Mutating a helical minibinder against a fungal dehydratase

The starting design was an 86-residue minibinder that laid two helices against a mostly helical, largely hydrophobic face of very-long-chain (3R)-3-hydroxyacyl-CoA dehydratase from Sordariomycetes. All structures and changes in binding described here came from computation, and none were measured.

Target: MAKSKPASGPSSRPQRTQNPYLLLYNSASFLLWSYILVTAFTTYLSAGNAAVWNRLHLAVRWTETLAALEIAHAIFGLVRASPLTTAVQVAGRNTLVWAICRNYPDVAAANWAYTSMVIAWSVADVVRFVYFALDGVFGQVPGWLVWLRYNMFIVLYPPGILSEAWLCYKIIEPSKSRNPMYQYLLWTGITFYVPASYVLFSHMFSQRRKMAQKNAVTAKPQGKQQ

Starting design: GLEFILALEFHEFLLAIVNYLLEKYRARYEEAKKTDPDEADEIRPIVIALEMMRDQLRFNIVLLKKQVKIEEEKEKAEKGEKHHHN

Here is the predicted structure of the unmutated complex.
């Protein structure tokens, strides 16, 4: 019976592969959002917005409910994410799927904005979860995926944000007859997209700029040595 | 009635949160201006956004207080009509 020597050298790299719970969560979430993305896209092309709603509203709702676990991941230190930022993001999406779309299905089913929102969410989350799953398994991520993660928000976030705000706007009138209070909550929510978008884009462009600076420094001084 | 009071209380709760965060981020911004201009540039959008949210909440609270008063006047009128039936 040969005794293997304890690994003492690269303990920081195996840390990611040593957290099987996060790998399972990221991989499962990748598969769920991939299913949603492919189904949303193919269903929209074959049968339109209402079919996307009919086929996917439960999957989207429960997949985003599962994302509430990310708040716990941040609180308990499993990931280096802000619990407050994570909670705000998860709460916003869950409000849309549980309170807005579920309670006004005729509006969600009829509207291009639901399909646009689901596709934008799916693309963003597929990229995010495959990034973290590959990083956790291999300790590195292909350069094209790093580029996607830091650049796709320019294209994905405007239609996603507009779709979310549009859905909130479209339910203002139906919500008045249900409960007059809802119009004040909906207008407050809609107007908060403006300052929230300003912060989000300011942060993402700052991160993109820092990544570009890092790549320029890394690419320059050692080219002779290969 | 109660629905408008709950909406008002929720908006006042949000305003308290926004004012707390604004106090914290303004303090960080003023310190960063002295010691780390790059950090100050990252904090400034957050301060601006919190100020926008505060102002929107203040405006909505004024509207909700007016609506609560309208609902209280409607309830008084209904009770007056009920007493006329007796």

The binder's first helix rested on the target between N179 and T188. Its second ran from target Y184, across F192 and P195, to a salt bridge between binder E42 and target K210. Each new design was made from, and compared with, the best so far, called the template.

1. We begin on the first helix with F4H, which weakened the modelled interaction. Phenylalanine had packed against target P180 and Y184. Histidine kept Y184 and hydrogen-bonded to it but lost P180, so the smaller, more polar ring may have covered this patch less well.

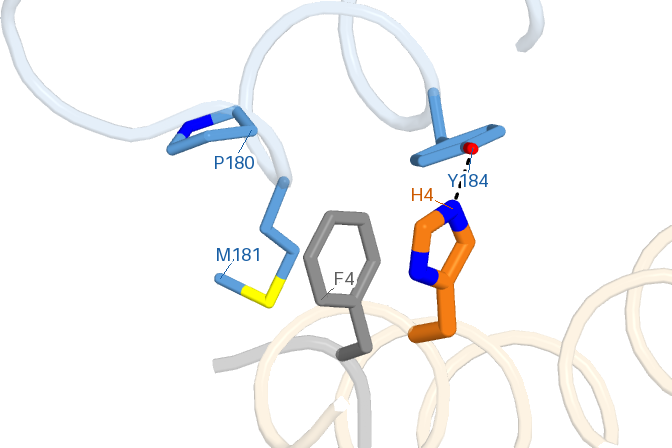
F4H beside target P180, M181 and Y184, with the old side chain gray, the new one orange and target residues blue, as in all close-ups. In every panel, a dashed line is a polar contact in that particular model; the text counts only contacts that most of the models share.

2. With L6N, on the same helix, predicted affinity increased, and this design became the template. Leucine had only grazed target M181, and asparagine found no steady partner. Elsewhere, binder H11 gained packing on target T188 and binder Q67 on target Y184, while binder E3 left target N179. The benefit may therefore have been indirect.

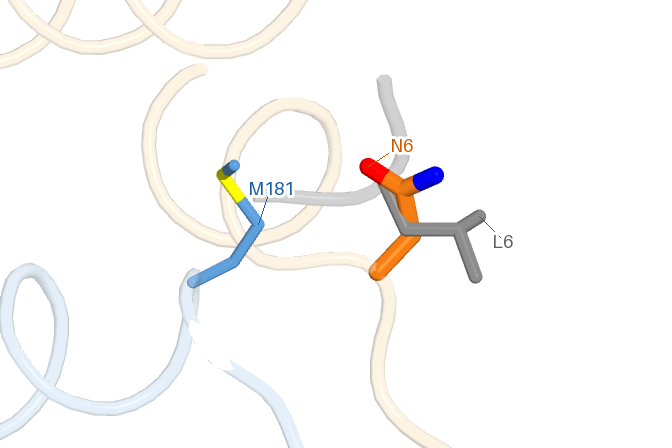
L6N near target M181.

3. On the second helix, Q56I was computed to be favorable and was carried forward. Isoleucine gave up glutamine's hydrogen bond to the backbone of target T191 but still packed on T191 and F192, and binder M52 picked up target V194. A nonpolar side chain probably suited this greasy stretch better than an amide.

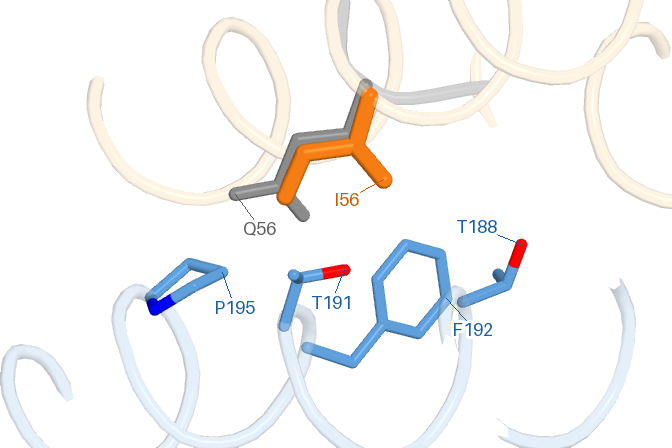
Q56I with target T188, T191, F192 and P195.

4. E3L, near the start of the first helix, left predicted affinity about the same. Glutamate had no stable contact in the template, and leucine reached target Y182. That added packing brought no clear gain, so the template stayed.

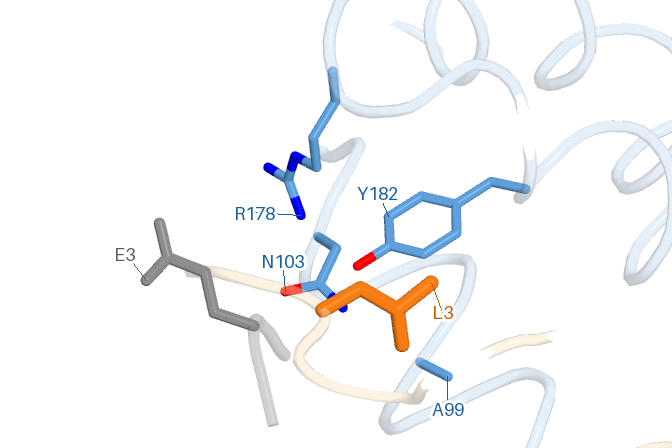
E3L with target A99, N103, R178 and Y182, the old binder laid onto the new pose.

5. The next design combined L2I and A7S on the first helix with E42L and P45N on the second, and the predicted effect was strongly negative. The binder could no longer be placed reliably. In the template, L2's backbone had hydrogen-bonded to target Y182, A7 had packed on target M181 and L185, and P45 on target Y198 and S202. Losing E42's charge opposite target K210 may have hurt, as may putting polar groups at packing sites, but no mutation was isolated.

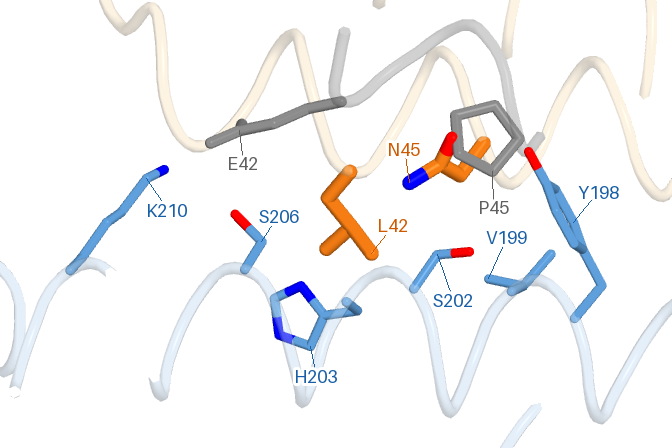
P45N and E42L with target Y198, V199, S202, H203, S206 and K210.

6. E71N, late in the second helix, had an essentially neutral predicted effect and was not kept. Both side chains merely brushed target M181, suggesting that the charge mattered little at this edge.

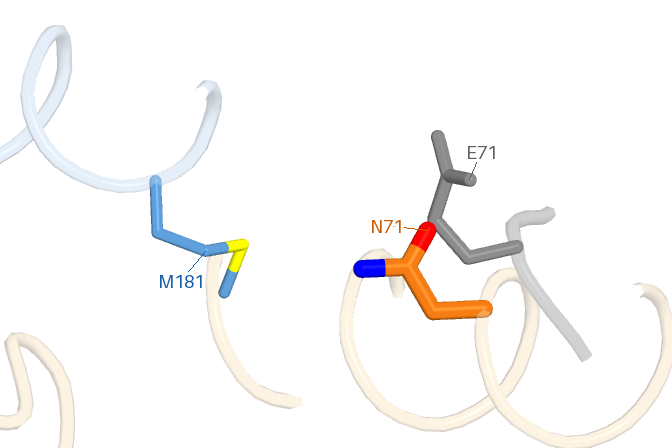
E71N near target M181.

7. For M53F, in the middle of the second helix, predicted affinity decreased. Phenylalanine kept methionine's packing on target F192 and P195 and added A196, while binder F4 gained target Y184. The contacts did not explain the loss, though a rigid ring may have fitted less comfortably than flexible methionine.

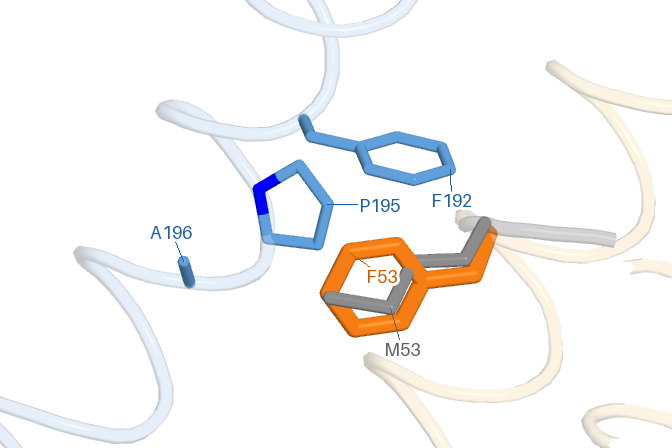
M53F with target F192, P195 and A196.

8. Back at the second helix's edge, E71P left the modelled interaction much as it was. The faint contact with target M181 disappeared, and binder M53 gained target A196. Even proline, which tends to disrupt helices, was tolerated here, though it was not adopted.

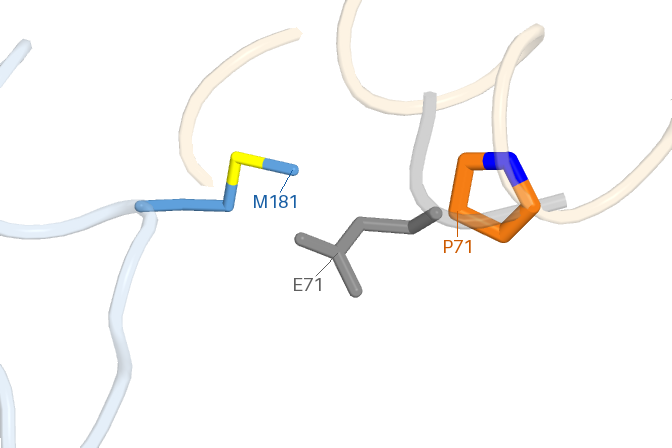
E71P near target M181.

9. E3Q made no real difference to predicted affinity, and the template stood. Glutamine packed on target N179 where glutamate had lacked a lasting contact, and binder F4 settled against target P180 and M181. As with leucine, extra contact at this tip counted for little.

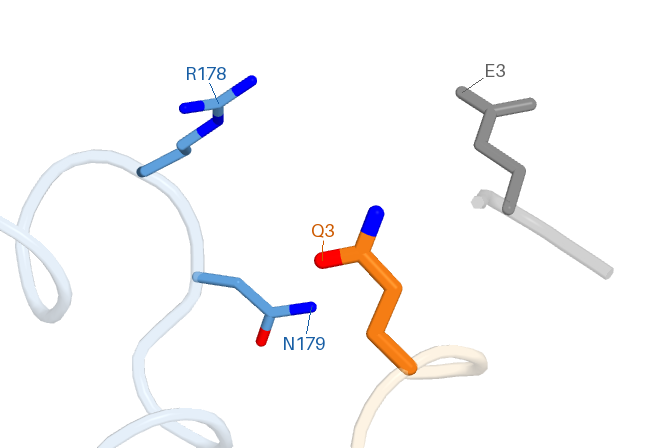
E3Q with target R178 and N179, the old binder laid onto the new pose.

10. F4Y and F10S on the first helix came with A49G and N60Y on the second, and the modelled interaction got stronger, making this the template. N60 had hydrogen-bonded to target T188. Y60 instead packed on target W187 and T188 and hydrogen-bonded to T191 and the backbone of W187. Y4 packed on target Y184, where F4 had lacked a steady contact in the previous template. The smaller S10 and G49 only skimmed target L185 and P195, on which their predecessors had packed. Y60, offering both a ring and a hydroxyl, was a plausible contributor, but the gain belonged to the group.

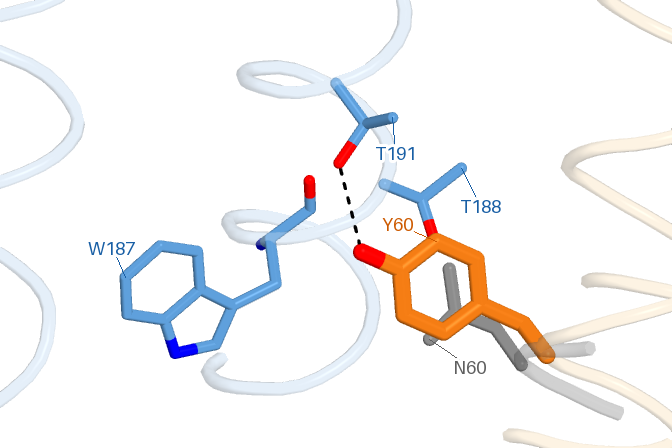
N60Y with target W187, T188 and T191.

11. Predicted affinity held roughly level with Y4F and S10I on the first helix plus I46M and L50F on the second, and none was kept. F4 stayed on target Y184, and I10 packed on target M181 and L185 more fully than serine had. M46, like isoleucine, hardly reached target L84 and V199, while F50 made a new contact with L84. More hydrophobic packing brought no net benefit, though opposing effects could have cancelled.

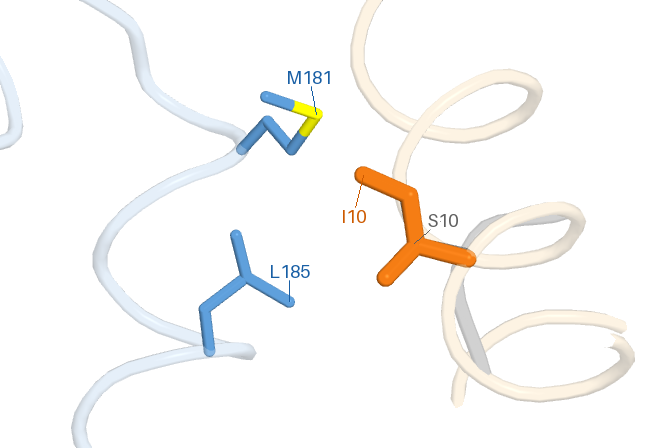
S10I with target M181 and L185.

12. Y25M on the first helix, together with P45F, M53L and I56H on the second, was computed to be highly unfavorable. No dependable bound arrangement emerged. Y25 had rested on target L84, P45 on target Y198 and S202, and M53 and I56 around target F192 and P195. Polar histidine on that hydrophobic patch, or a bulky ring replacing proline, might have been responsible.

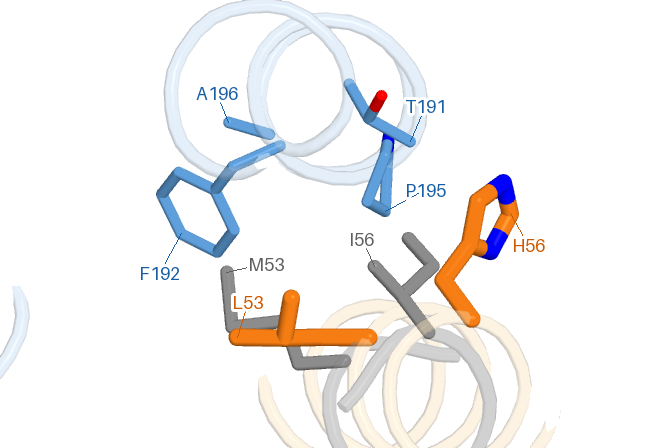
I56H and M53L with target T191, F192, P195 and A196.

13. With I48T, on the second helix, the predicted effect was negligible, and isoleucine stayed. Both packed on target Y198, suggesting that a smaller, more polar branched side chain could do the same job.

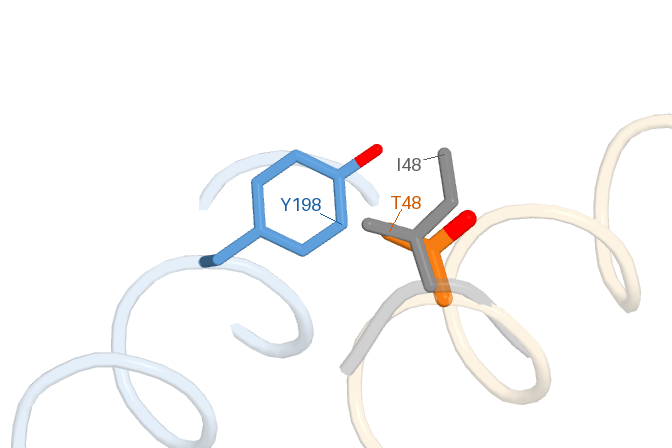
I48T against target Y198.

14. When E3I on the first helix joined E42K, I56A and L64F on the second, predicted affinity decreased sharply. The binder's position became too uncertain to read new contacts. In the template, E3 had packed on target P180 and M181, and L64 on target Y184. E42K replaced the partner of target K210 with a like charge, and I56A removed much of the side chain covering target T191, F192 and P195. Either could have been costly, but neither was tested alone.

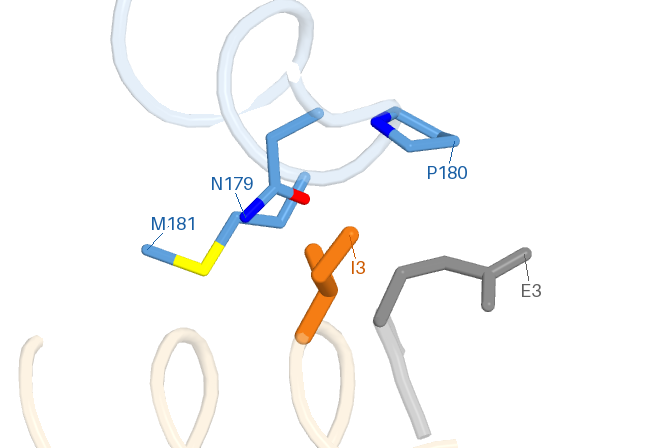
E3I with target N179, P180 and M181, the variant laid onto the earlier design's pose.

15. I48V, I56L, Y60L and L64I, all on the second helix, made the modelled interaction weaker. Positions 48, 56 and 64 kept their partners, including target Y198, F192 and Y184 respectively. L60 retained only target T188, losing tyrosine's hydrogen bonds and its packing on target W187. That was the likeliest cause, although the other mutations could have contributed.

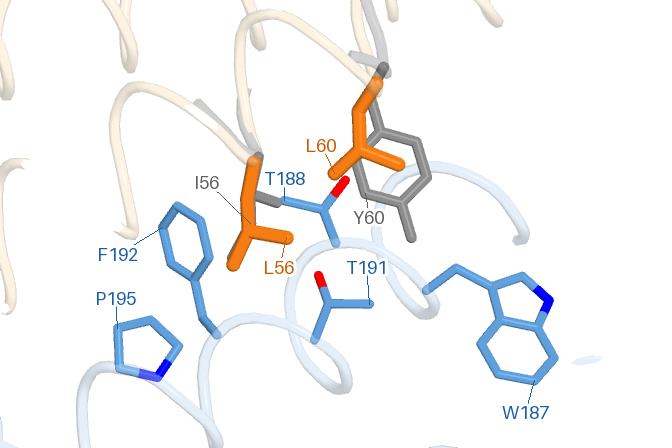
I56L and Y60L with target W187, T188, T191, F192 and P195.

16. Y25F, on the first helix, was computed to be about neutral and was set aside. Either ring packed on target L84, so the hydroxyl appeared dispensable.

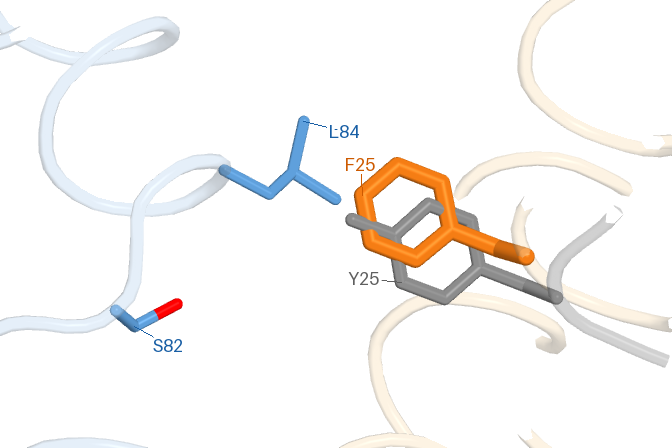
Y25F with target S82 and L84.

17. I56L by itself left predicted affinity essentially unchanged, and the template was retained. Leucine covered target T191, F192 and P195 as isoleucine had, although binder M52 lost target V194. This suggested that the loss in design 15 came from its other mutations.

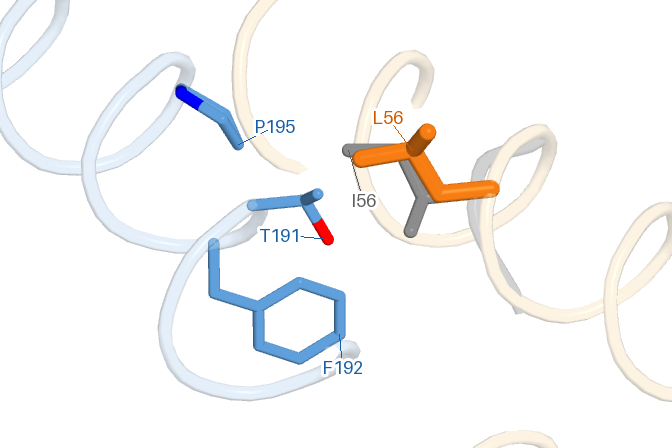
I56L with target T191, F192 and P195.

The best overall was design 10, carrying F4Y, L6N, F10S, A49G, Q56I and N60Y. Its interface was modelled with confidence, and its predicted affinity was far higher than that of the starting design.

Final design: GLEYINALESHEFLLAIVNYLLEKYRARYEEAKKTDPDEADEIRPIVIGLEMMRDILRFYIVLLKKQVKIEEEKEKAEKGEKHHHN

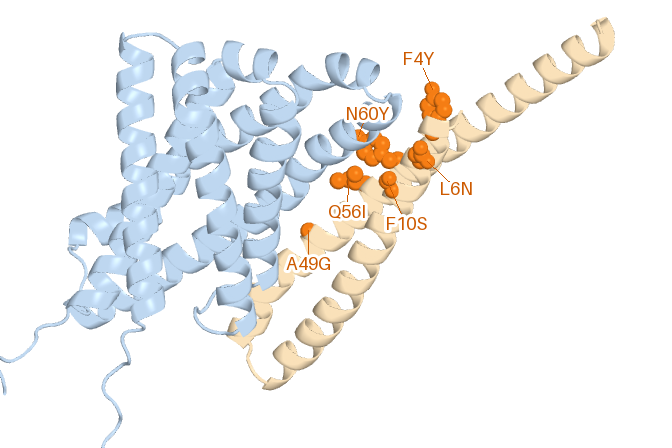
The whole final complex, with the target pale blue, the binder pale orange and side chains that differ from the start as orange spheres.

So what did this target want? The predictions favored a nonpolar center over target T191, F192 and P195, with isoleucine or leucine at binder position 56 and methionine rather than phenylalanine at 53, flanked by M52 and L57. They favored designs with tyrosine at 60, able to pack and hydrogen-bond between target W187 and T191, though that residue was never tested alone. Around target Y184, they preferred phenylalanine or tyrosine at binder position 4 to histidine, with binder A7, H11 and L64 completing the patch. Asparagine did better than leucine at binder position 6.

Binder positions 3, 25, 48 and 71 tolerated the single mutations tried, and added contacts alone did not reliably raise predicted affinity. The predictions ran strongly against combinations that removed the acid facing target K210, replaced binder P45, or put histidine or alanine at 56, so those are best avoided even though their individual costs remained unknown.